Interviewer: The target is a JAB1/MPN/MOV34 metalloenzyme domain-containing protein from Sphingomonadales: MWVMEIEVTSAVLKRLRSEAERAAPEECCGILLGGGNSIADALPAANVAQDPRRHFEVDPQTLVDAHRAARAGGPEVAGYYHSHPMGPAFPSATDRAMASGDGRIWAIIGKDDVTFWRDGEEGFLRLSCRLRER

The starting nanobody, numbered sequentially along its chain, is: QVQLQESGGGLVQPGGSLRLSCAASGLTASEFFESWYRQAPGKERELVATTDNATGSTQYADSVKGRFTISRDNAKNTVSLQMNSLKPEDTAVYYCNLNALEGFLFRQYWGQGTQVTVSS

The predicted pose of the binder on its target:
């Protein structure tokens, strides 16, 4: 059963917004850490896309290292994030093509907001966000 | 597309043993993690055992260390979980899980689950 609400710390939201501002006009990207219904940390990654103004590609070594850390008792990989510096905080056609329906969370940082989505079998499902101080 | 099929679940007495198997079809990635999760009624799904295909390393939940062993047959793309000294608290649906590096993201795949019941 999917919960339509996730918990996110205020520190994570501040980091996501800061990373998007620093990287603009390029897309920032990285890894969300936590559980299936919560996000407690974000791990920034280099955007190694050929055209980082229009696309994101998470650095492969950062991806592998995060998944290895989760298996060794570290924080679990809850999902991924990236920014749309010139567009809305909604999944693009490219984002939908990359998604596999595996139930992970995607965070998209737009100019004025951050939105969260569940990568479900029938596509991205919008999630509501509840802030947690800790 | 990857598909996972579990087998080997069933009913067993406390102290008994079972061996679960998970066959993966369509797996072409060179880097991936295979895991067993379990979910008891009313509880969240928990990681039981995992193996890293690149390093061969394994990790286990504390509750199963010394009793469960994860192993992989690379030729058949099959991962197994040998469960010994089973206890009633091991009763759960066991799920095979694969995380495979496809392109520049890890893709997650789940099996349908197999029931393990430990009861006298």
């Amino acid at each position: 059963m999917w919960v339509m609400e996730i918990e996110v710390t205020s520190a994570v939201l501040k980091r996501l917004r800061s990373e998007a501002e620093r990287a603009a006009p390029e897309e920032c990207c990285g890894i969300l850490l936590g559980g299936g219904n919560s996000i407690a940390d974000a791990l920034p990654a280099a955007n190694v896309a050929q055209d980082p103004r229009r696309h994101f590609e998470v650095d492969p070594q950062t991806l592998v290292d995060a998944h290895r850390a989760a298996r060794a008792g570290g924080p679990e990989v809850a999902g991924y994030y990236h920014s749309h510096p010139m567009g809305p905080a909604f999944p693009s056609a490219t984002d939908r093509a990359m998604a596999s329906g595996d139930g992970r969370i995607w965070a998209i940082i737009g100019k004025d907001d951050v939105t969260f989505w569940r990568d479900g079998e029938e596509g991205f499902l919008r999630l509501s966000c509840r802030l947690r101080e800790r | 597309q990857v598909q996972l099929q579990e087998s080997g679940g069933g009913l067993v007495q406390p102290g008994g043993s079972l061996r679960l198997s998970c066959a993966a079809s369509g797996l072409t990635a060179s880097e991936f993690f295979e895991s067993w999760y379990r979910q008891a009624p009313g509880k969240e799904r928990e990681l039981v055992a995992t193996t890293d295909n690149a390093t061969g390393s394994t990790q286990y939940a504390d509750s199963v260390k010394g009793r469960f062993t994860i192993s992989r047959d690379n030729a058949k793309n099959t991962v197994s979980l040998q469960m010994n000294s089973l206890k009633p608290e091991d009763t759960a649906v066991y799920y095979c899980n694969l995380n495979a590096l496809e392109g520049f993201l890890f893709r997650q795949y789940w099996g349908q689950g197999t029931q393990v019941t430990v009861s006298s």

Designer: All structures and binding effects here are computed, and would take experiments to confirm.

Interviewer: What does Phe32Asn do in the binder's CDR1?

Designer: It is predicted to be beneficial and becomes the running best. Neither side chain keeps a lasting contact with the target, and binder Phe106 loses a backbone hydrogen bond to target Arg104, so the contacts don't explain the gain.

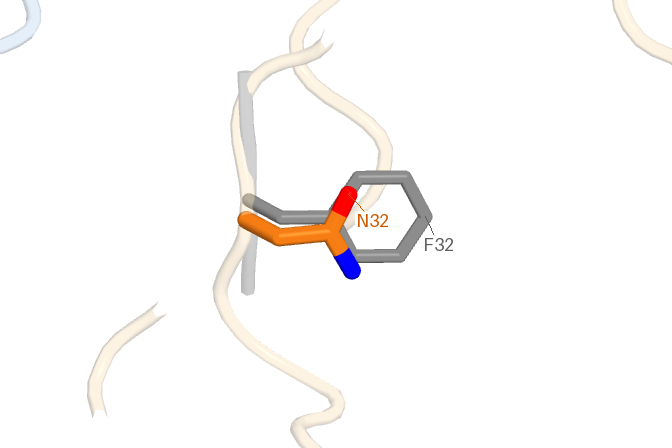
Phe32Asn, with the old side chain gray and the new one orange; target residues, blue in close-ups, are too distant to appear. Only one of the repeated predictions is pictured each time, with dashes for its possible hydrogen bonds; the description keeps to bonds found in a majority of the models.

Interviewer: What about Ser35Pro, also in CDR1?

Designer: Predicted affinity decreases sharply, so serine stays. It only grazes target Arg71, yet with proline the binder cannot be placed reliably. Proline restricts the backbone and removes its amide hydrogen, which may disturb the nanobody's fold.

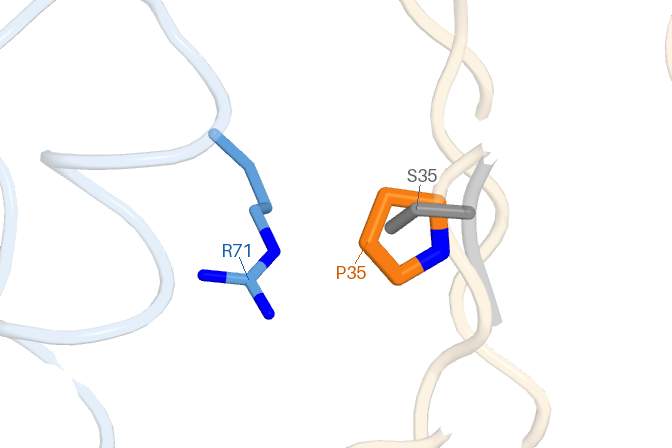
Ser35Pro laid onto the earlier design's pose, beside target Arg71.

Interviewer: And Asn99Tyr in CDR3?

Designer: That design is far inferior by the score and is dropped. Tyrosine keeps asparagine's hydrogen bond to target Arg104 and adds packing against target His67. However, binder Phe106 and Gln108 lose backbone hydrogen bonds to target Tyr80 and Asp102, respectively, suggesting that the large ring displaces the loop.

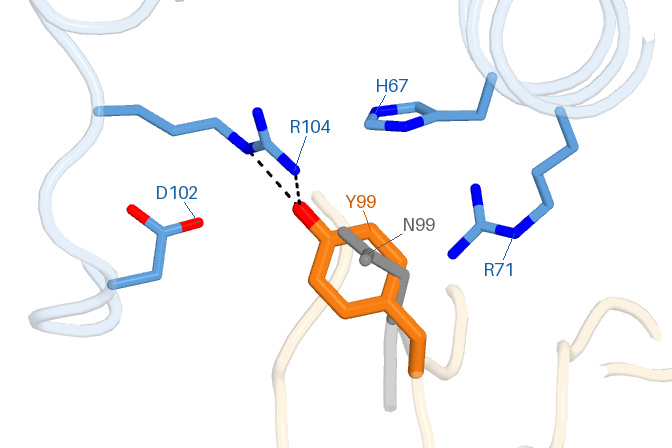
Asn99Tyr with target His67, Arg71, Asp102 and Arg104.

Interviewer: How does Leu105Val fare, further along CDR3?

Designer: It is predicted to be strongly deleterious, so leucine remains. Leucine nestles against target Tyr80, Met98 and Trp106, whereas the valine design has no dependable pose. The shorter side chain probably cannot fill that hydrophobic pocket.

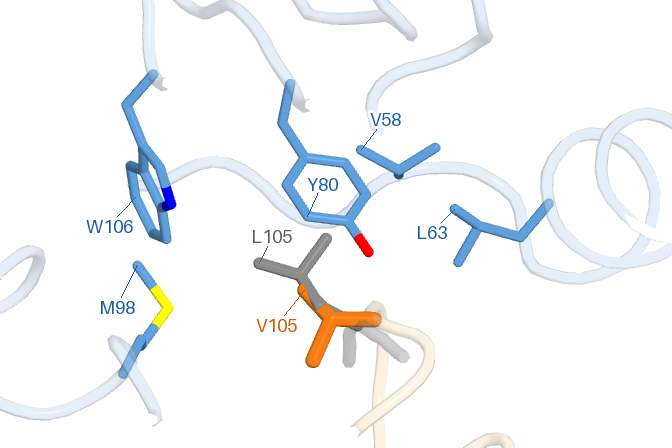
Leu105Val with target Val58, Leu63, Tyr80, Met98 and Trp106.

Interviewer: What happens next door with Phe106Met?

Designer: Predicted affinity increases, and the change is kept. Methionine preserves the packing against the target's helical Leu63, Val64 and His67, and the backbone hydrogen bond to target Tyr80. Binder Glu31, Thr50 and Asn99 gain interactions, so its flexibility may let the surrounding interface settle.

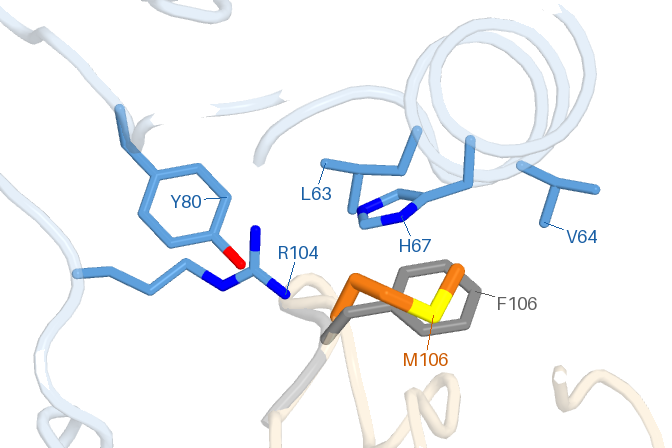
Phe106Met with target Leu63, Val64, His67, Tyr80 and Arg104.

Interviewer: What about Ala54Gln/Phe104Leu/Arg107Met, spanning CDR2 and CDR3?

Designer: By the score it is far inferior to the running best, and it is discarded. The binder adopts a different pose. Its residue 104 trades packing against target Glu57 for a backbone hydrogen bond with target Arg126. Residue 107 loses its hold on target Met98 and Ser100, and residue 54 its faint contact with target Arg68. No single change can be blamed.

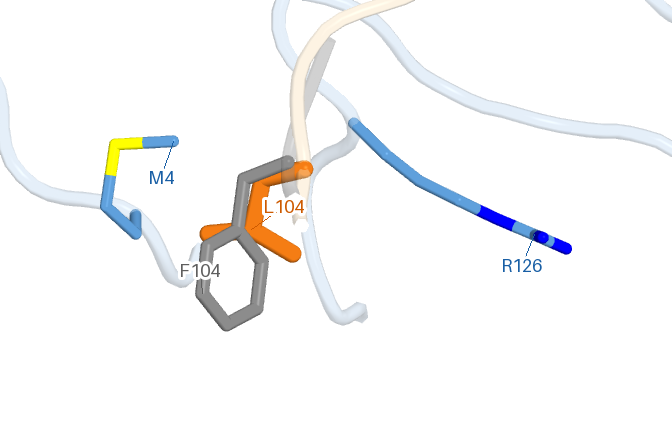
Phe104Leu, with the old binder laid onto the new pose, near target Met4 and Arg126.

Interviewer: And Leu105Phe?

Designer: This change is predicted to be beneficial and joins the running best. Phenylalanine retains leucine's contacts with target Tyr80, Met98 and Trp106 and also reaches Phe56. Taken with the valine result, that suggests this largely aromatic pocket rewards fuller occupation.

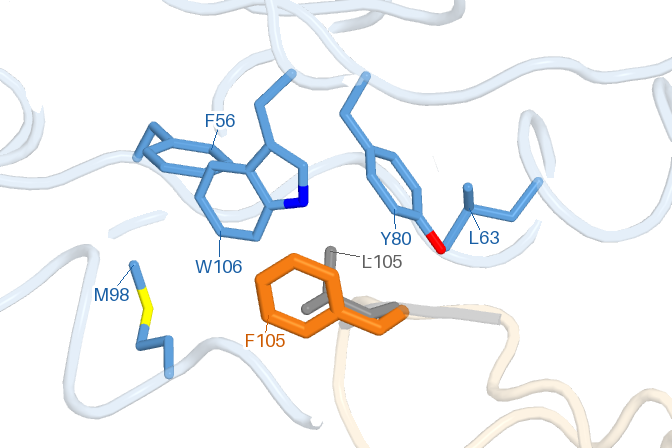
Leu105Phe with target Phe56, Leu63, Tyr80, Met98 and Trp106.

Interviewer: What does Asn99Asp do?

Designer: Predicted affinity decreases greatly, so asparagine stays. In place of a hydrogen bond to target Arg104, aspartate forms salt bridges with target Arg71 and Arg104 and a hydrogen bond to His67. But binder Glu31 and Met106 leave target Val64, and binder Arg107 loses its bond to the target's Met98 backbone. Those losses, or the cost of burying a charge, may outweigh the gains.

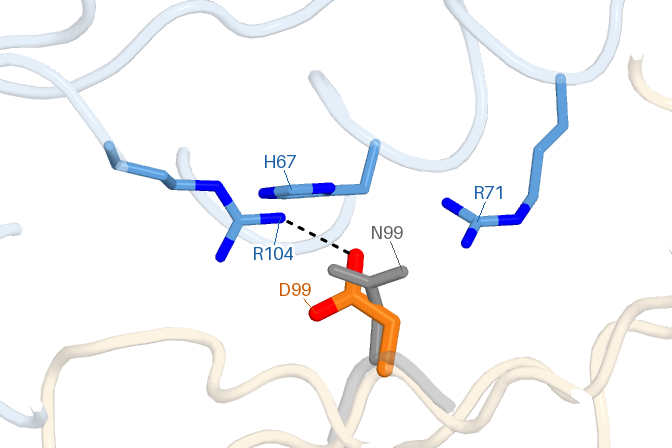
Asn99Asp with target His67, Arg71 and Arg104.

Interviewer: How about Gln108Tyr in CDR3?

Designer: It is predicted to be strongly deleterious and is set aside. Tyrosine still lies against target Arg104, but glutamine's backbone hydrogen bond to target Asp102 disappears, and binder Met106 loses target Val64. The ring may be too bulky for the loop to sit as before.

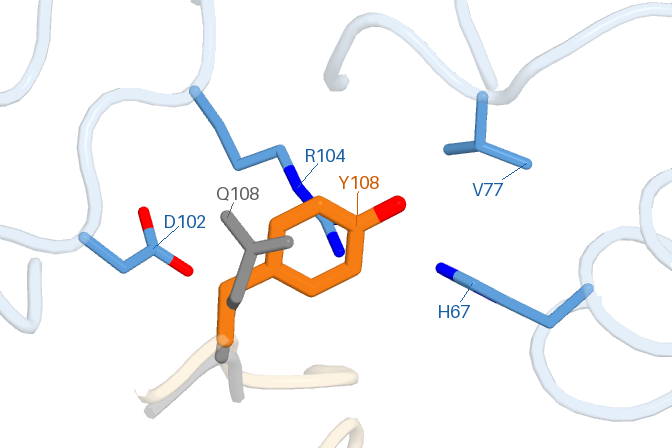
Gln108Tyr with target His67, Val77, Asp102 and Arg104.

Interviewer: And Met106Ala?

Designer: Predicted affinity decreases steeply, so methionine is retained. It covers target Leu63, Val64 and His67, while alanine yields no trustworthy pose. A methyl group is probably too small for a surface that both methionine and phenylalanine can span.

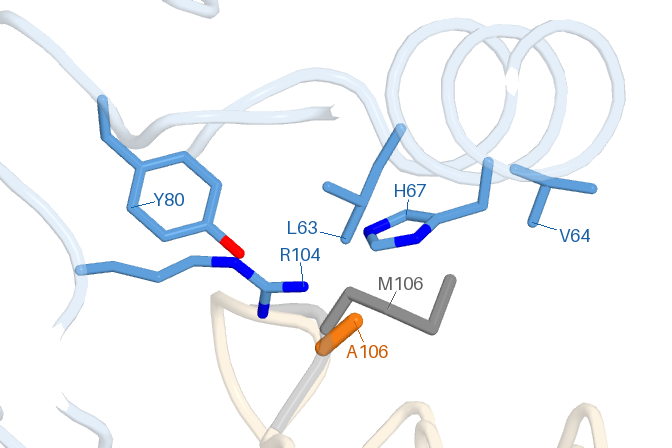
Met106Ala with target Leu63, Val64, His67, Tyr80 and Arg104.

Interviewer: What comes of Ala54Ser/Gly103Arg/Gln108Asp?

Designer: The design is superior by the score, and all three changes carry forward. Ser54 hydrogen-bonds to target Arg68, which alanine only brushed. Asp108 forms a salt bridge with target Arg104, replacing glutamine's packing there and its backbone bond to target Asp102. Arg103 merely skims target Glu57, as glycine did Pro60. The polar pairings with arginines plausibly help, but their contributions aren't separated.

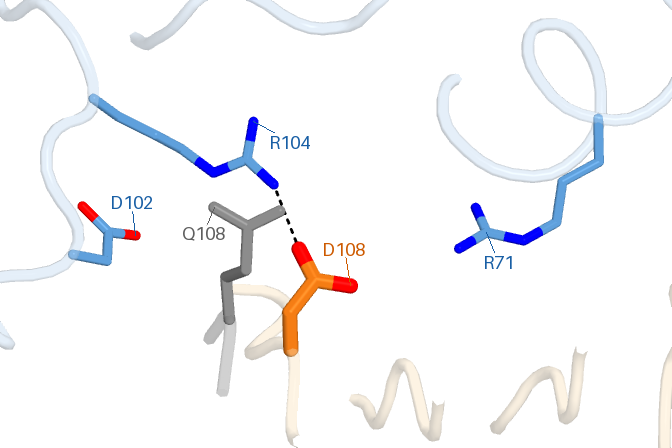
Gln108Asp with target Arg71, Asp102 and Arg104.

Interviewer: What about Phe33Tyr in CDR1?

Designer: It is predicted to be highly deleterious, so phenylalanine stays. That ring rests on target Val64, His67, Arg68 and Arg71. Tyrosine gains a hydrogen bond to Arg68 but loses His67, while binder Ser54 loses its own bond to Arg68 and binder Leu101 leaves Val64. Accommodating the hydroxyl seems to upset a close fit.

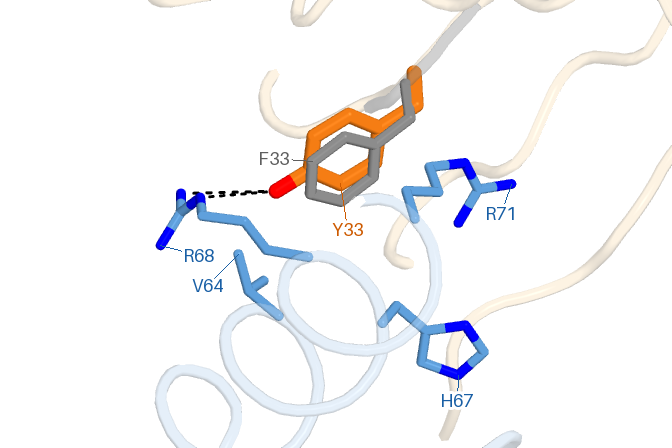
Phe33Tyr with target Val64, His67, Arg68 and Arg71.

Interviewer: And Ser54Glu in CDR2?

Designer: The change is predicted to be neutral, and the running best keeps serine. The hydrogen bond to target Arg68 becomes a salt bridge, but binder Asn99 loses contact with target His67. These effects may cancel.

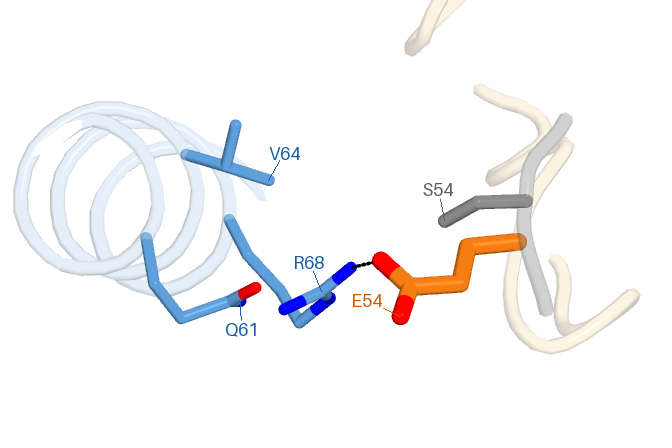
Ser54Glu with target Gln61, Val64 and Arg68.

Interviewer: How does Ser35Val compare?

Designer: It is far inferior by the score and isn't kept. Like serine, valine hardly reaches target Arg71. Elsewhere, binder Ser54 and Asn99 lose hydrogen bonds to target Arg68 and His67, and binder Met106 leaves target Val64. The branched side chain may act indirectly by crowding its neighbours.

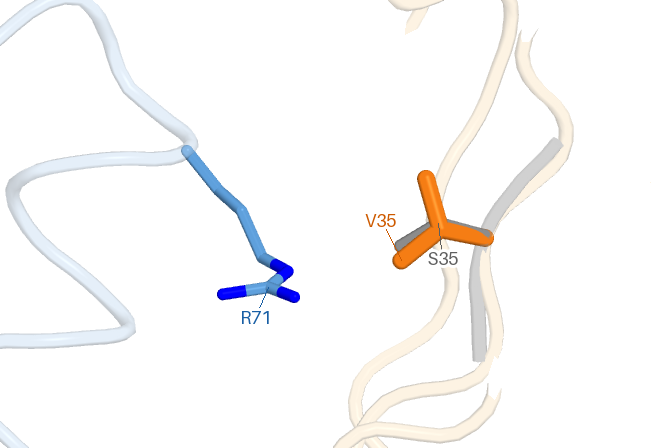
Ser35Val beside target Arg71.

Interviewer: What about Glu31Leu/Asp52Trp/Gln59Tyr, across CDR1 and CDR2?

Designer: Predicted affinity decreases markedly, leaving the running best unchanged. Trp52 lies against target Arg68 and Arg71 but gives up aspartate's salt bridge with Arg68. Positions 31 and 59 lose their contacts with target Val64 and Ala72. New hydrogen bonds from binder Asn32 and Ser35 apparently don't compensate, though the loss can't be assigned to one change.

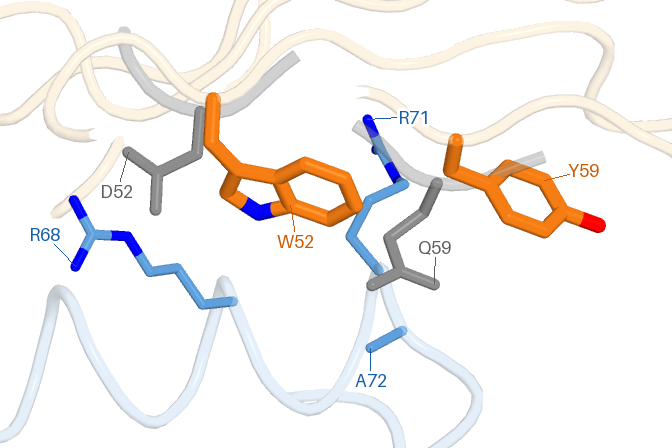
Asp52Trp and Gln59Tyr with target Arg68, Arg71 and Ala72.

Interviewer: And Ser35Lys?

Designer: It is predicted to be strongly deleterious, so serine remains. The light contact with target Arg71 goes, and binder Leu47, Ser54 and Asn99 lose interactions with the same helix. Charge repulsion could contribute, but since proline and valine also fare poorly, a need for a small, polar residue is the simpler inference.

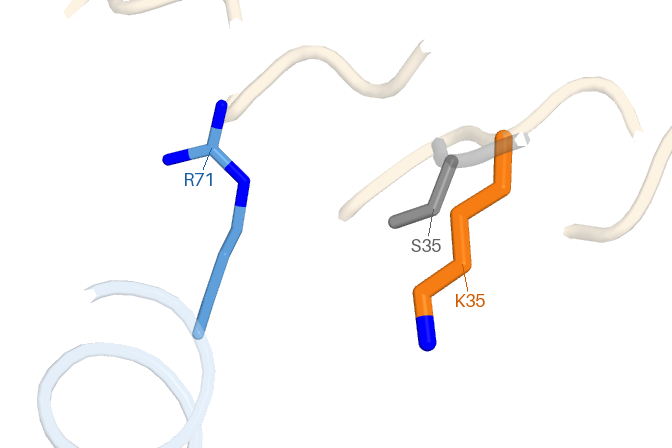
Ser35Lys beside target Arg71.

Interviewer: Which design is best overall?

Designer: The one carrying Phe32Asn/Ala54Ser/Gly103Arg/Leu105Phe/Phe106Met/Gln108Asp. It is far superior to the start by the score, and its interface is predicted with confidence. Its sequence is: QVQLQESGGGLVQPGGSLRLSCAASGLTASENFESWYRQAPGKERELVATTDNSTGSTQYADSVKGRFTISRDNAKNTVSLQMNSLKPEDTAVYYCNLNALERFFMRDYWGQGTQVTVSS

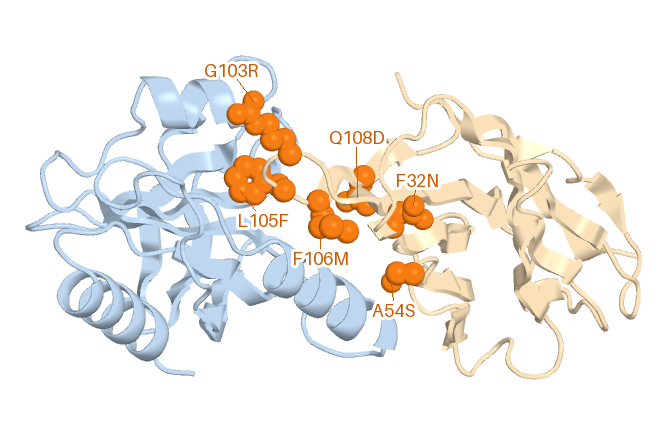
The final complex, with the target pale blue, the binder pale orange and side chains that differ from the start as orange spheres.

Interviewer: What does this target want from a binder?

Designer: The predictions favor substantial hydrophobic side chains in CDR3. Binder position 105 does best with phenylalanine, against target Phe56, Tyr80, Met98 and Trp106, and position 106 with methionine, across target Leu63, Val64 and His67. Binder Leu101 and Phe104 add packing nearby, while position 33 suits an aromatic ring without a hydroxyl on the target helix.

Around that core, they favor polar or acidic partners for the target's arginines: binder Asp52 and serine or glutamate at 54 for target Arg68, and binder Asp108 for target Arg104. The evidence for those aspartates comes only from contacts and combined changes. Binder position 99 does best as neutral asparagine, and 35 as serine.

They disfavor small side chains at binder positions 105 and 106, tyrosine at 33, 99 or 108, aspartate at 99, and proline or larger residues at 35. An added hydrogen bond or salt bridge is no assurance of higher predicted affinity when neighbouring contacts give way.